Edits to a nanobody against a cupin domain-containing protein

The target is a cupin domain-containing protein from a Trueperaceae bacterium, with the sequence: MSLTRYDLAAAFAPSESGASRKLLISAPGLKVLYLSLMPGQGMPVHNHPGCTVTIQGMVGEATVWLEGEAHRLTSQELVTFSGELSVSPRNLSDAPAGVLISLVEAPMSTP

The starting nanobody, numbered sequentially along the chain, is: DVQLQASGGGSVQAGGSLRLSCVASQNIDSLYGMGWYRQVPGSQRERVALIVESYTEYAGSVEGRFTISRDNAKNSIYLQMNNLKPEDSAVYYCRAYYNGTYWGQGTQVTVSS

A model of the two together, with the target as the first chain:
């Protein structure tokens, strides 16, 4: 049995030079990354085809811009949506923010 | 860098209206968001309105009285302030979010009883 432990408090590392992305887990069908944002930082609009996406608030307040709508996300809140949708996590607050993002791929379809 | 120029402040009696304008130096379609803040001496700036494309959000103290809007052709946002009260007196600032934050110069709003 193997277990890998991650310290999410240590993963939070906002930077004045730009959005900070740390890939914590890269396994078949699963990626987990920590995104740290100073005020005004974010990720450009993008999507994750073939995935289910989760975003969990960790530190401060982030805004998840999803398909033209803004969704606030603070600690202890989690959202999930289809990776086919366009998303842009942004920090539109006055303090640093951190979110934990999971990308879960669907199994290959057999039609 | 985003440069912001705010204007439209002034003095008005309670119950009156003012319209603030903020012009950005670059295409506002590329920004993560824009907003209006206000500050009274001795306090921190507070956000009174946020706009992200067609999404708008207001502080509870101004909801129903203030309206934020944008005009992409003029690279501008506006704050229409109706039914003004003395407690709305403050310096108003516009803000842009784009790989960091940027502030305009303040414009004074004074509402007399």
């Amino acid at each position: 049995m193997s277990l890998t432990r991650y310290d999410l408090a240590a993963a939070f590392a906002p930077s004045e030079s730009g959005a900070s992305r740390k890939l914590l887990i890269s396994a078949p069908g699963l990626k987990v990354l920590y995104l740290s944002l100073m005020p005004g930082q974010g990720m450009p609009v993008h999507n994750h085809p073939g995935c289910t996406v989760t975003i969990q608030g960790m530190v401060g307040e982030a805004t998840v811009w999803l398909e033209g709508e803004a969704h606030r996300l603070t600690s202890q809140e989690l959202v999930t949506f289809s990776g086919e949708l366009s998303v842009s996590p942004r920090n539109l607050s006055d303090a640093p923010a951190g979110v934990l993002i999971s990308l879960v791929e669907a199994p290959m379809s057999t039609p | 860098d985003v440069q912001l120029q705010a204007s439209g402040g002034g003095s008005v009696q309670a119950g009156g209206s003012l319209r603030l304008s903020c012009v950005a130096s670059q295409n506002i379609d590329s920004l993560y968001g824009m907003g209006w803040y206000r500050q009274v001496p001795g306090s921190q700036r507070e956000r009174v309105a946020l706009i992200v494309e067609s999404y708008t959000e207001y502080a509870g103290s101004v909801e129903g009285r203030f309206t934020i809007s944008r005009d992409n052709a003029k690279n501008s946002i506006y704050l229409q302030m109706n039914n003004l009260k003395p407690e709305d007196s403050a310096v108003y600032y516009c803000r842009a979010y784009y790989n960091g934050t940027y502030w305009g110069q303040g414009t004074q709003v004074t509402v007399s009883s």

All structures and binding effects described here are computed, not measured.

Mutant E53D, scored against the target, shows a large predicted gain in affinity. In the binder's CDR2, E53 rests against target W65, whereas the shorter D53 hydrogen-bonds to it. Binder V52 also shifts from W65 to target A70. The shorter side chain probably places its carboxylate better for the tryptophan's ring NH. This becomes the best design so far.

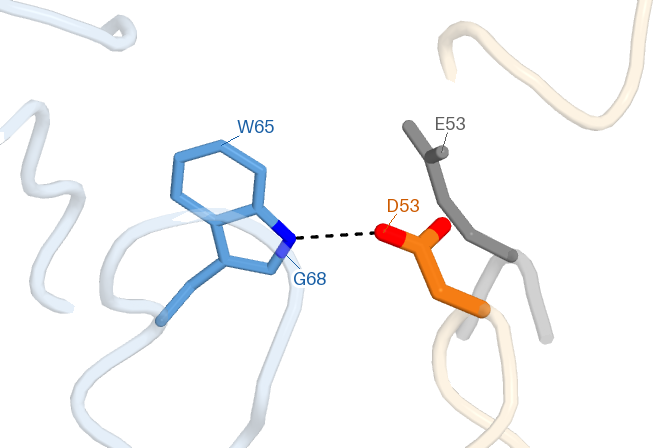
E53D beside target W65 and G68, with the old side chain in gray, the new one in orange and target residues in blue. Each close-up shows one of several predicted models, with close polar atoms joined by dashes; the description keeps to bonds found in a majority of the models.

With L50W, V52S, Y55F and G100S together, predicted binding gets much worse, and the mutant has no reliable placement on the target. Beforehand, CDR2 residue L50 grazes target L92, V52 and Y55 lie against target A70, and G100 in CDR3 forms a backbone hydrogen bond with target G40. The effects cannot be separated here, and all four edits are dropped.

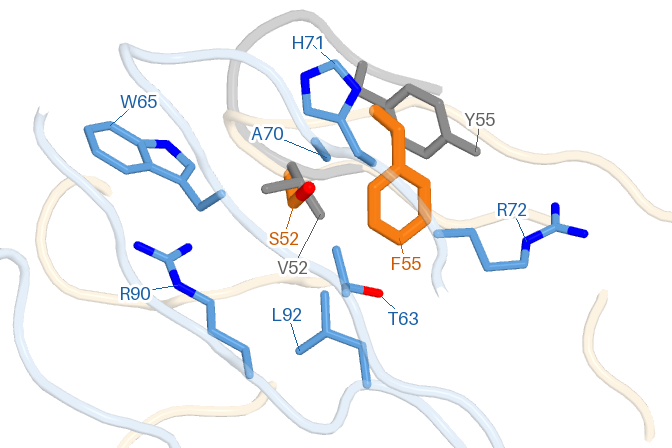
Y55F and V52S, overlaid on the earlier design's pose, near target W65, A70 and R72.

For mutant Y55S, predicted affinity is higher than that of the best design so far. The CDR2 tyrosine only packs against target A70, while serine keeps that contact and adds a hydrogen bond to the A70 backbone. A small hydroxyl side chain appears well suited to this exposed strand. Y55S is carried forward with E53D.

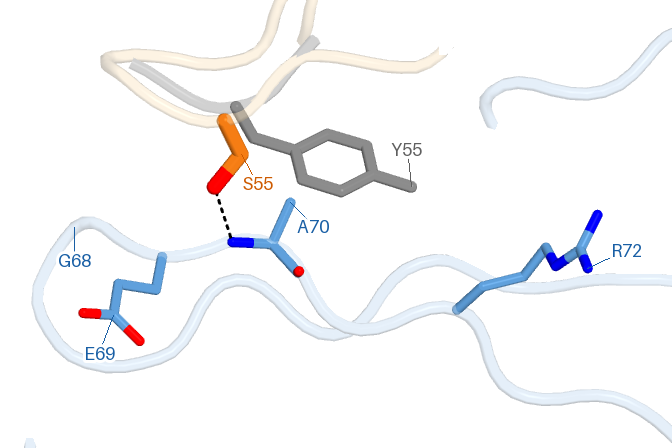
Y55S beside target G68, E69, A70 and R72.

Mutant L50W shows a large loss in predicted affinity. In the best design so far, binder L50 sits against target L92, a hydrophobic pairing of two leucines. With tryptophan, no dependable complex emerges, possibly because the indole is too bulky for the space. This edit could by itself account for the earlier four-edit result, and leucine stays.

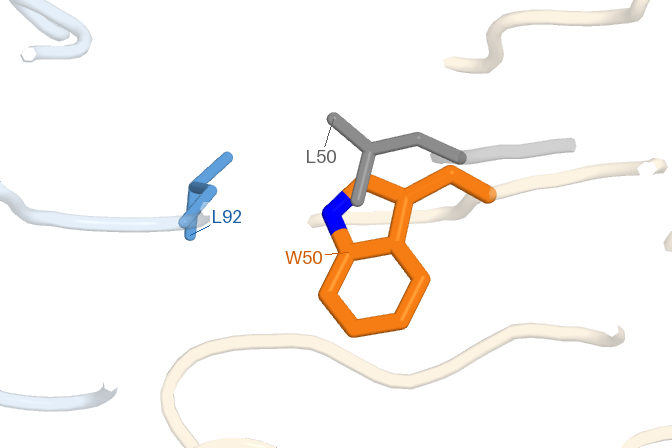
L50W next to target L92.

When it comes to N99G, predicted binding stays about where it was. This CDR3 position hydrogen-bonds to target G40 through its backbone, which glycine does too, although neighboring binder G100 loses its own bond to G40. The asparagine side chain seems dispensable, but the edit is not adopted at this step.

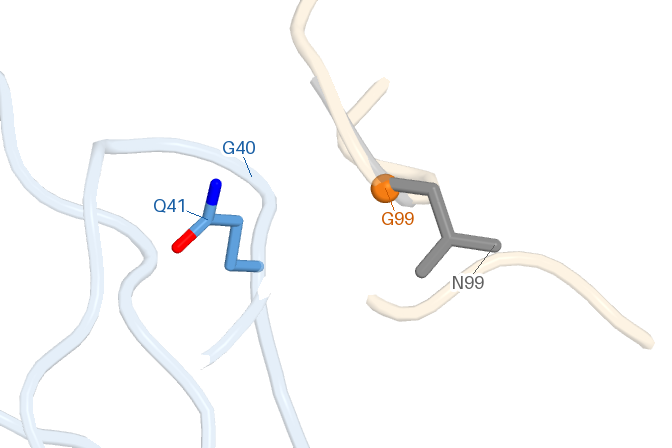
N99G beside target G40 and Q41.

For the mutant combining G33P, L50F, S55D and Y98F, predicted affinity is far below that of the best design so far, and the binding geometry is uncertain. The edits replace binder G33 (CDR1) and L50, both at target L92, S55 at target A70, and Y98 (CDR3) at the edge of target G40. Proline could strain the backbone and phenylalanine could crowd L92, but no cause is isolated. None is kept.

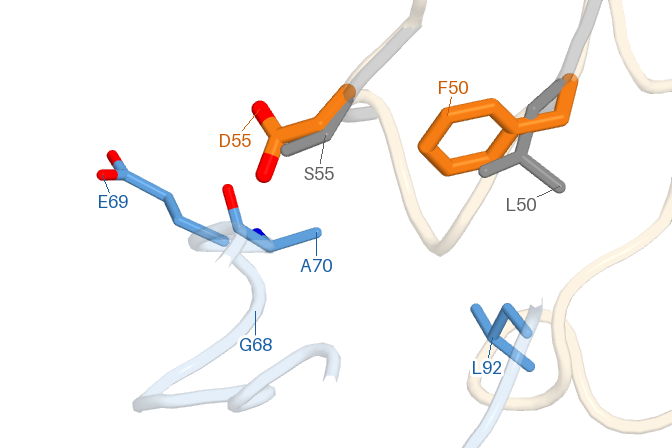
S55D and L50F, overlaid on the earlier design's pose, near target E69, A70 and L92.

Mutant Y32L gives a predicted loss in affinity. In CDR1, Y32 lies across target Q41, G42 and R90, and its backbone hydrogen-bonds to R90. Leucine retains all of this except the contact with G42, suggesting that it covers the patch less well than a flat ring. A new salt bridge between binder R47 and target E61 does not compensate, and tyrosine stays.

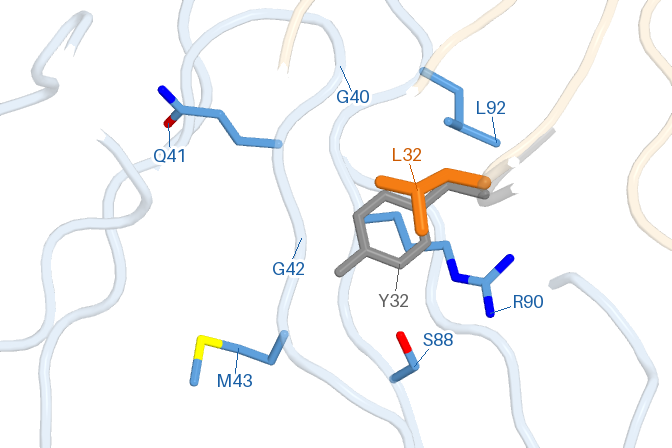
Y32L beside target Q41, G42 and R90.

With L31R, D53S, Y97L and Y98F, predicted binding gets much worse, leaving no trustworthy model of the complex. Binder L31 and Y98 only brush target R90 and G40, respectively. However, D53 supplies the hydrogen bond to target W65, and Y97 in CDR3 packs against target G40 and L92 while hydrogen-bonding to the L92 backbone. Losing either, or placing an arginine near R90, could be costly. The set is discarded.

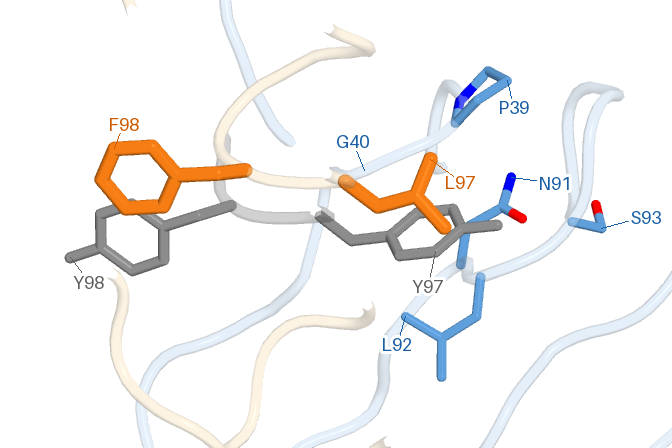
Y97L and Y98F near target P39, G40 and L92.

For mutant Y97R, predicted affinity is much lower than that of the best design so far. The binder's tyrosine ring lies against target G40 and L92, and the arginine mutant cannot be placed with confidence. A flexible, charged side chain is probably a poor match for this uncharged surface. Y97 is retained.

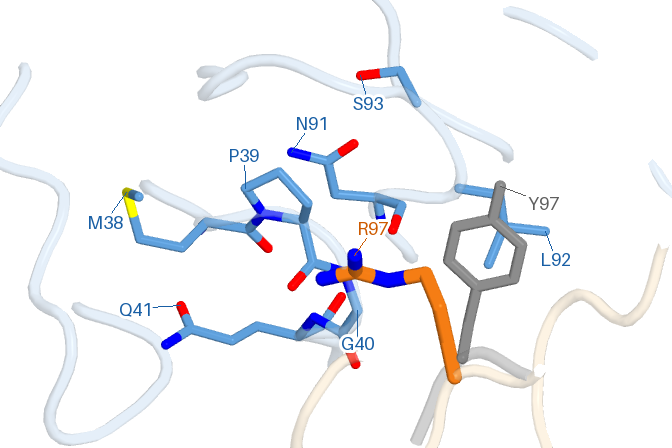
Y97R, overlaid on the earlier design's pose, near target G40, N91 and L92.

The mutant carrying Y32K, L50I, E57D and G100I shows a large predicted loss in affinity, with no credible binding mode. The original binder residues all engage the target: Y32 at Q41, G42 and R90, L50 at L92, G100 at G40, and CDR2 residue E57 in a salt bridge with R72. Lysine may repel R90 and aspartate may fall short of R72, though neither is tested alone. These edits are dropped.

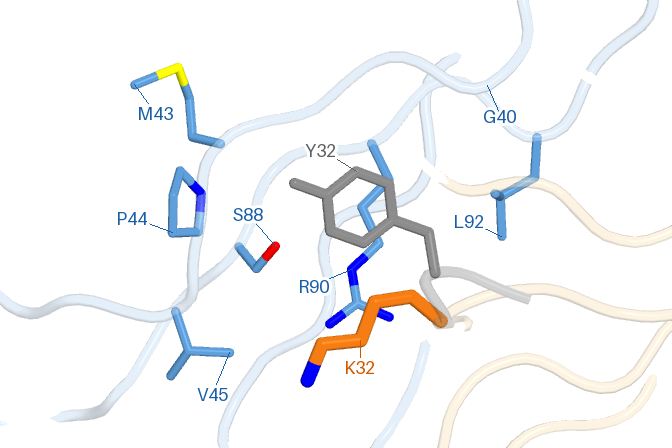
Y32K, overlaid on the earlier design's pose, near target M43, S88 and R90.

When L31F, Y32F, Y97F and N99G are combined, predicted binding gets better. Binder F31 still only skims target R90, F32 keeps the tyrosine's contacts, and G99 keeps the backbone bond to target G40. F97 still packs against target G40 and L92 but gives up the hydrogen bond to L92. The bonds from binder Y37 to target D94 and from binder G100 to G40 also disappear. The contacts do not explain the gain, and no single edit can be credited. All four enter the best design so far.

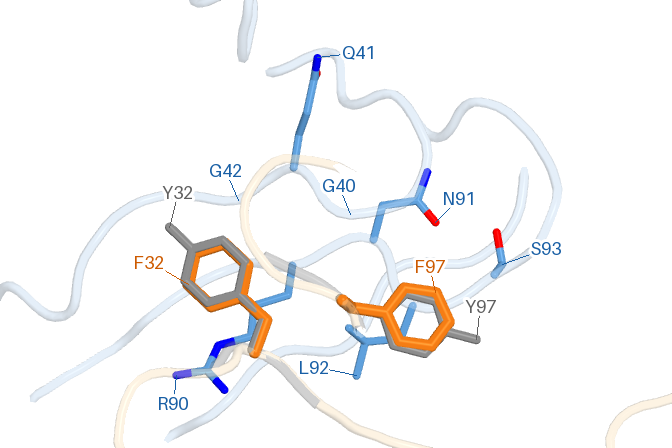
Y32F and Y97F beside target G40, Q41, G42, R90 and L92.

For mutant F32Q, predicted affinity is lower than that of the best design so far. Glutamine keeps the packing and backbone hydrogen bond with target R90 but no longer lies against target Q41 and G42. As with leucine, reduced coverage of this loop is a plausible cause. F32 remains.

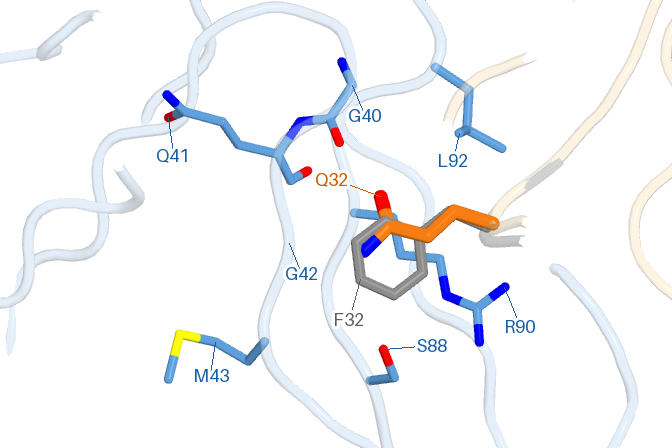
F32Q beside target Q41, G42 and R90.

Mutant F32N shows essentially no change in predicted affinity. Asparagine likewise keeps R90 and loses Q41 and G42 on the target, but it adds a hydrogen bond to the backbone of target G40. That bond may offset the lost packing, so a ring is not the only workable choice here. The edit is not adopted.

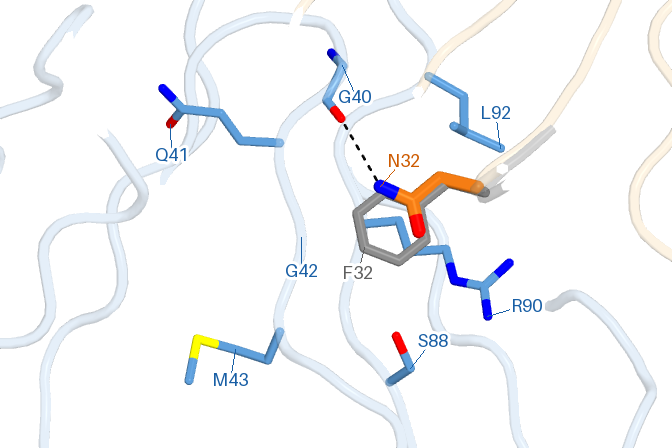
F32N beside target G40, Q41, G42 and R90.

With Y98F, predicted binding stays about the same. Either ring at this CDR3 position makes only marginal contact with target G40, so the hydroxyl seems to contribute little. The edit is thus an unlikely cause of the losses in the two combinations that contained it. Y98 stays.

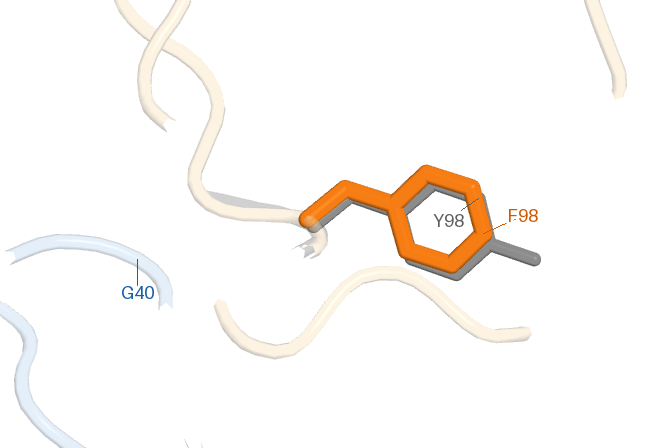
Y98F next to target G40.

For mutant G33S, predicted affinity falls far below that of the best design so far. Binder G33 only just reaches target L92, yet the serine mutant has no well-defined position on the target. There may be no room for a side chain, or CDR1 may need a backbone shape that favors glycine. G33 is kept.

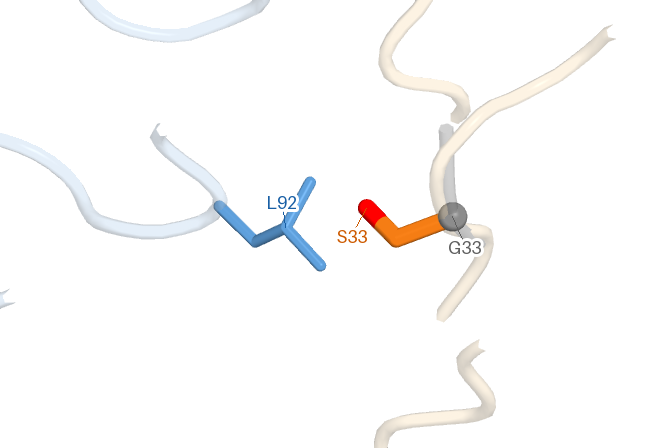
G33S, overlaid on the earlier design's pose, near target L92.

Mutant S54T leaves predicted affinity about unchanged. Serine and threonine at this CDR2 position both make glancing contact with target G68, and the added methyl group apparently finds little to engage. The edit is not carried forward.

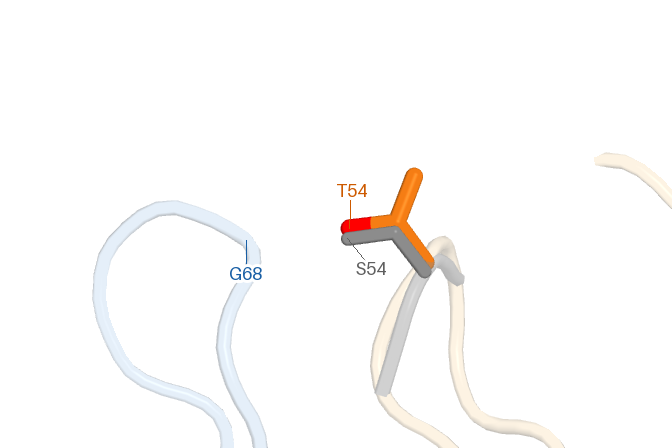
S54T next to target G68.

When it comes to F97M, predicted binding gets worse. Methionine packs against target G40 and L92, as phenylalanine does. Binder Y37 regains its hydrogen bond to target D94, binder R95 gains one to the backbone of target S93, and binder T101 trades packing on target P39 for a bond to its backbone. These contacts do not account for the loss, though a rigid ring may fit the site better than a flexible chain. F97 stays.

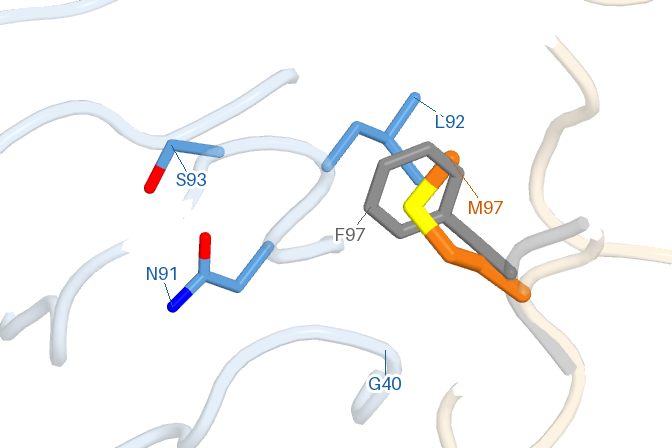
F97M beside target G40, N91, L92 and S93.

For mutant G33Y, predicted affinity is far lower than that of the best design so far. A large ring replaces the binder glycine beside target L92, and no convincing complex results. Since serine fares similarly, the position probably needs glycine itself and not merely a small residue. The edit is discarded.

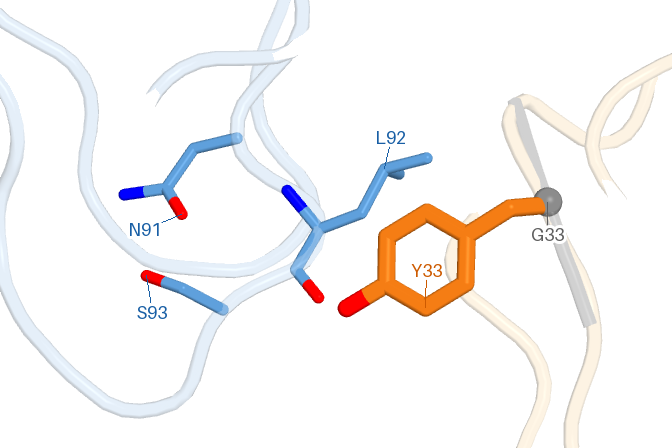
G33Y, overlaid on the earlier design's pose, near target N91, L92 and S93.

The best design overall carries L31F, Y32F, E53D, Y55S, Y97F and N99G. Its modelled interface is confident, and its predicted binding is far better than that of the starting nanobody. Its sequence is: DVQLQASGGGSVQAGGSLRLSCVASQNIDSFFGMGWYRQVPGSQRERVALIVDSSTEYAGSVEGRFTISRDNAKNSIYLQMNNLKPEDSAVYYCRAFYGGTYWGQGTQVTVSS

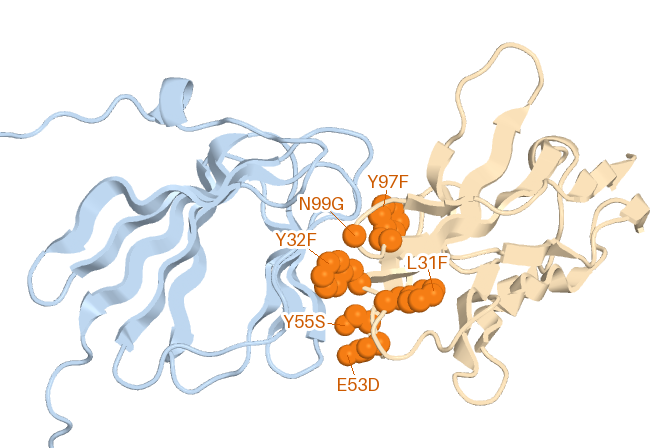
The whole final complex, with the target in pale blue, the binder in pale orange and side chains that differ from the start as orange spheres.

Against this target, the predictions favor short polar side chains in CDR2: aspartate at binder position 53 to hydrogen-bond with target W65, and serine at 55 for the backbone of target A70. They favor an aromatic ring at 97 against target G40 and L92, and another at 32 across target Q41, G42 and R90, where asparagine is a comparable alternative. Around target L92, they favor keeping binder G33 and L50.

The modelled interface also includes salt bridges from binder R47, E57 and R95 to target E61, R72 and D94, respectively, and packing of binder V52 and T101 on target A70 and P39. None of these binder residues is edited alone, so their individual weight is unknown. Binder positions 54, 98 and 99 tolerate the substitutions tried. The predictions argue against replacing glycine at 33, and against tryptophan at 50, arginine or methionine at 97, and leucine or glutamine at 32.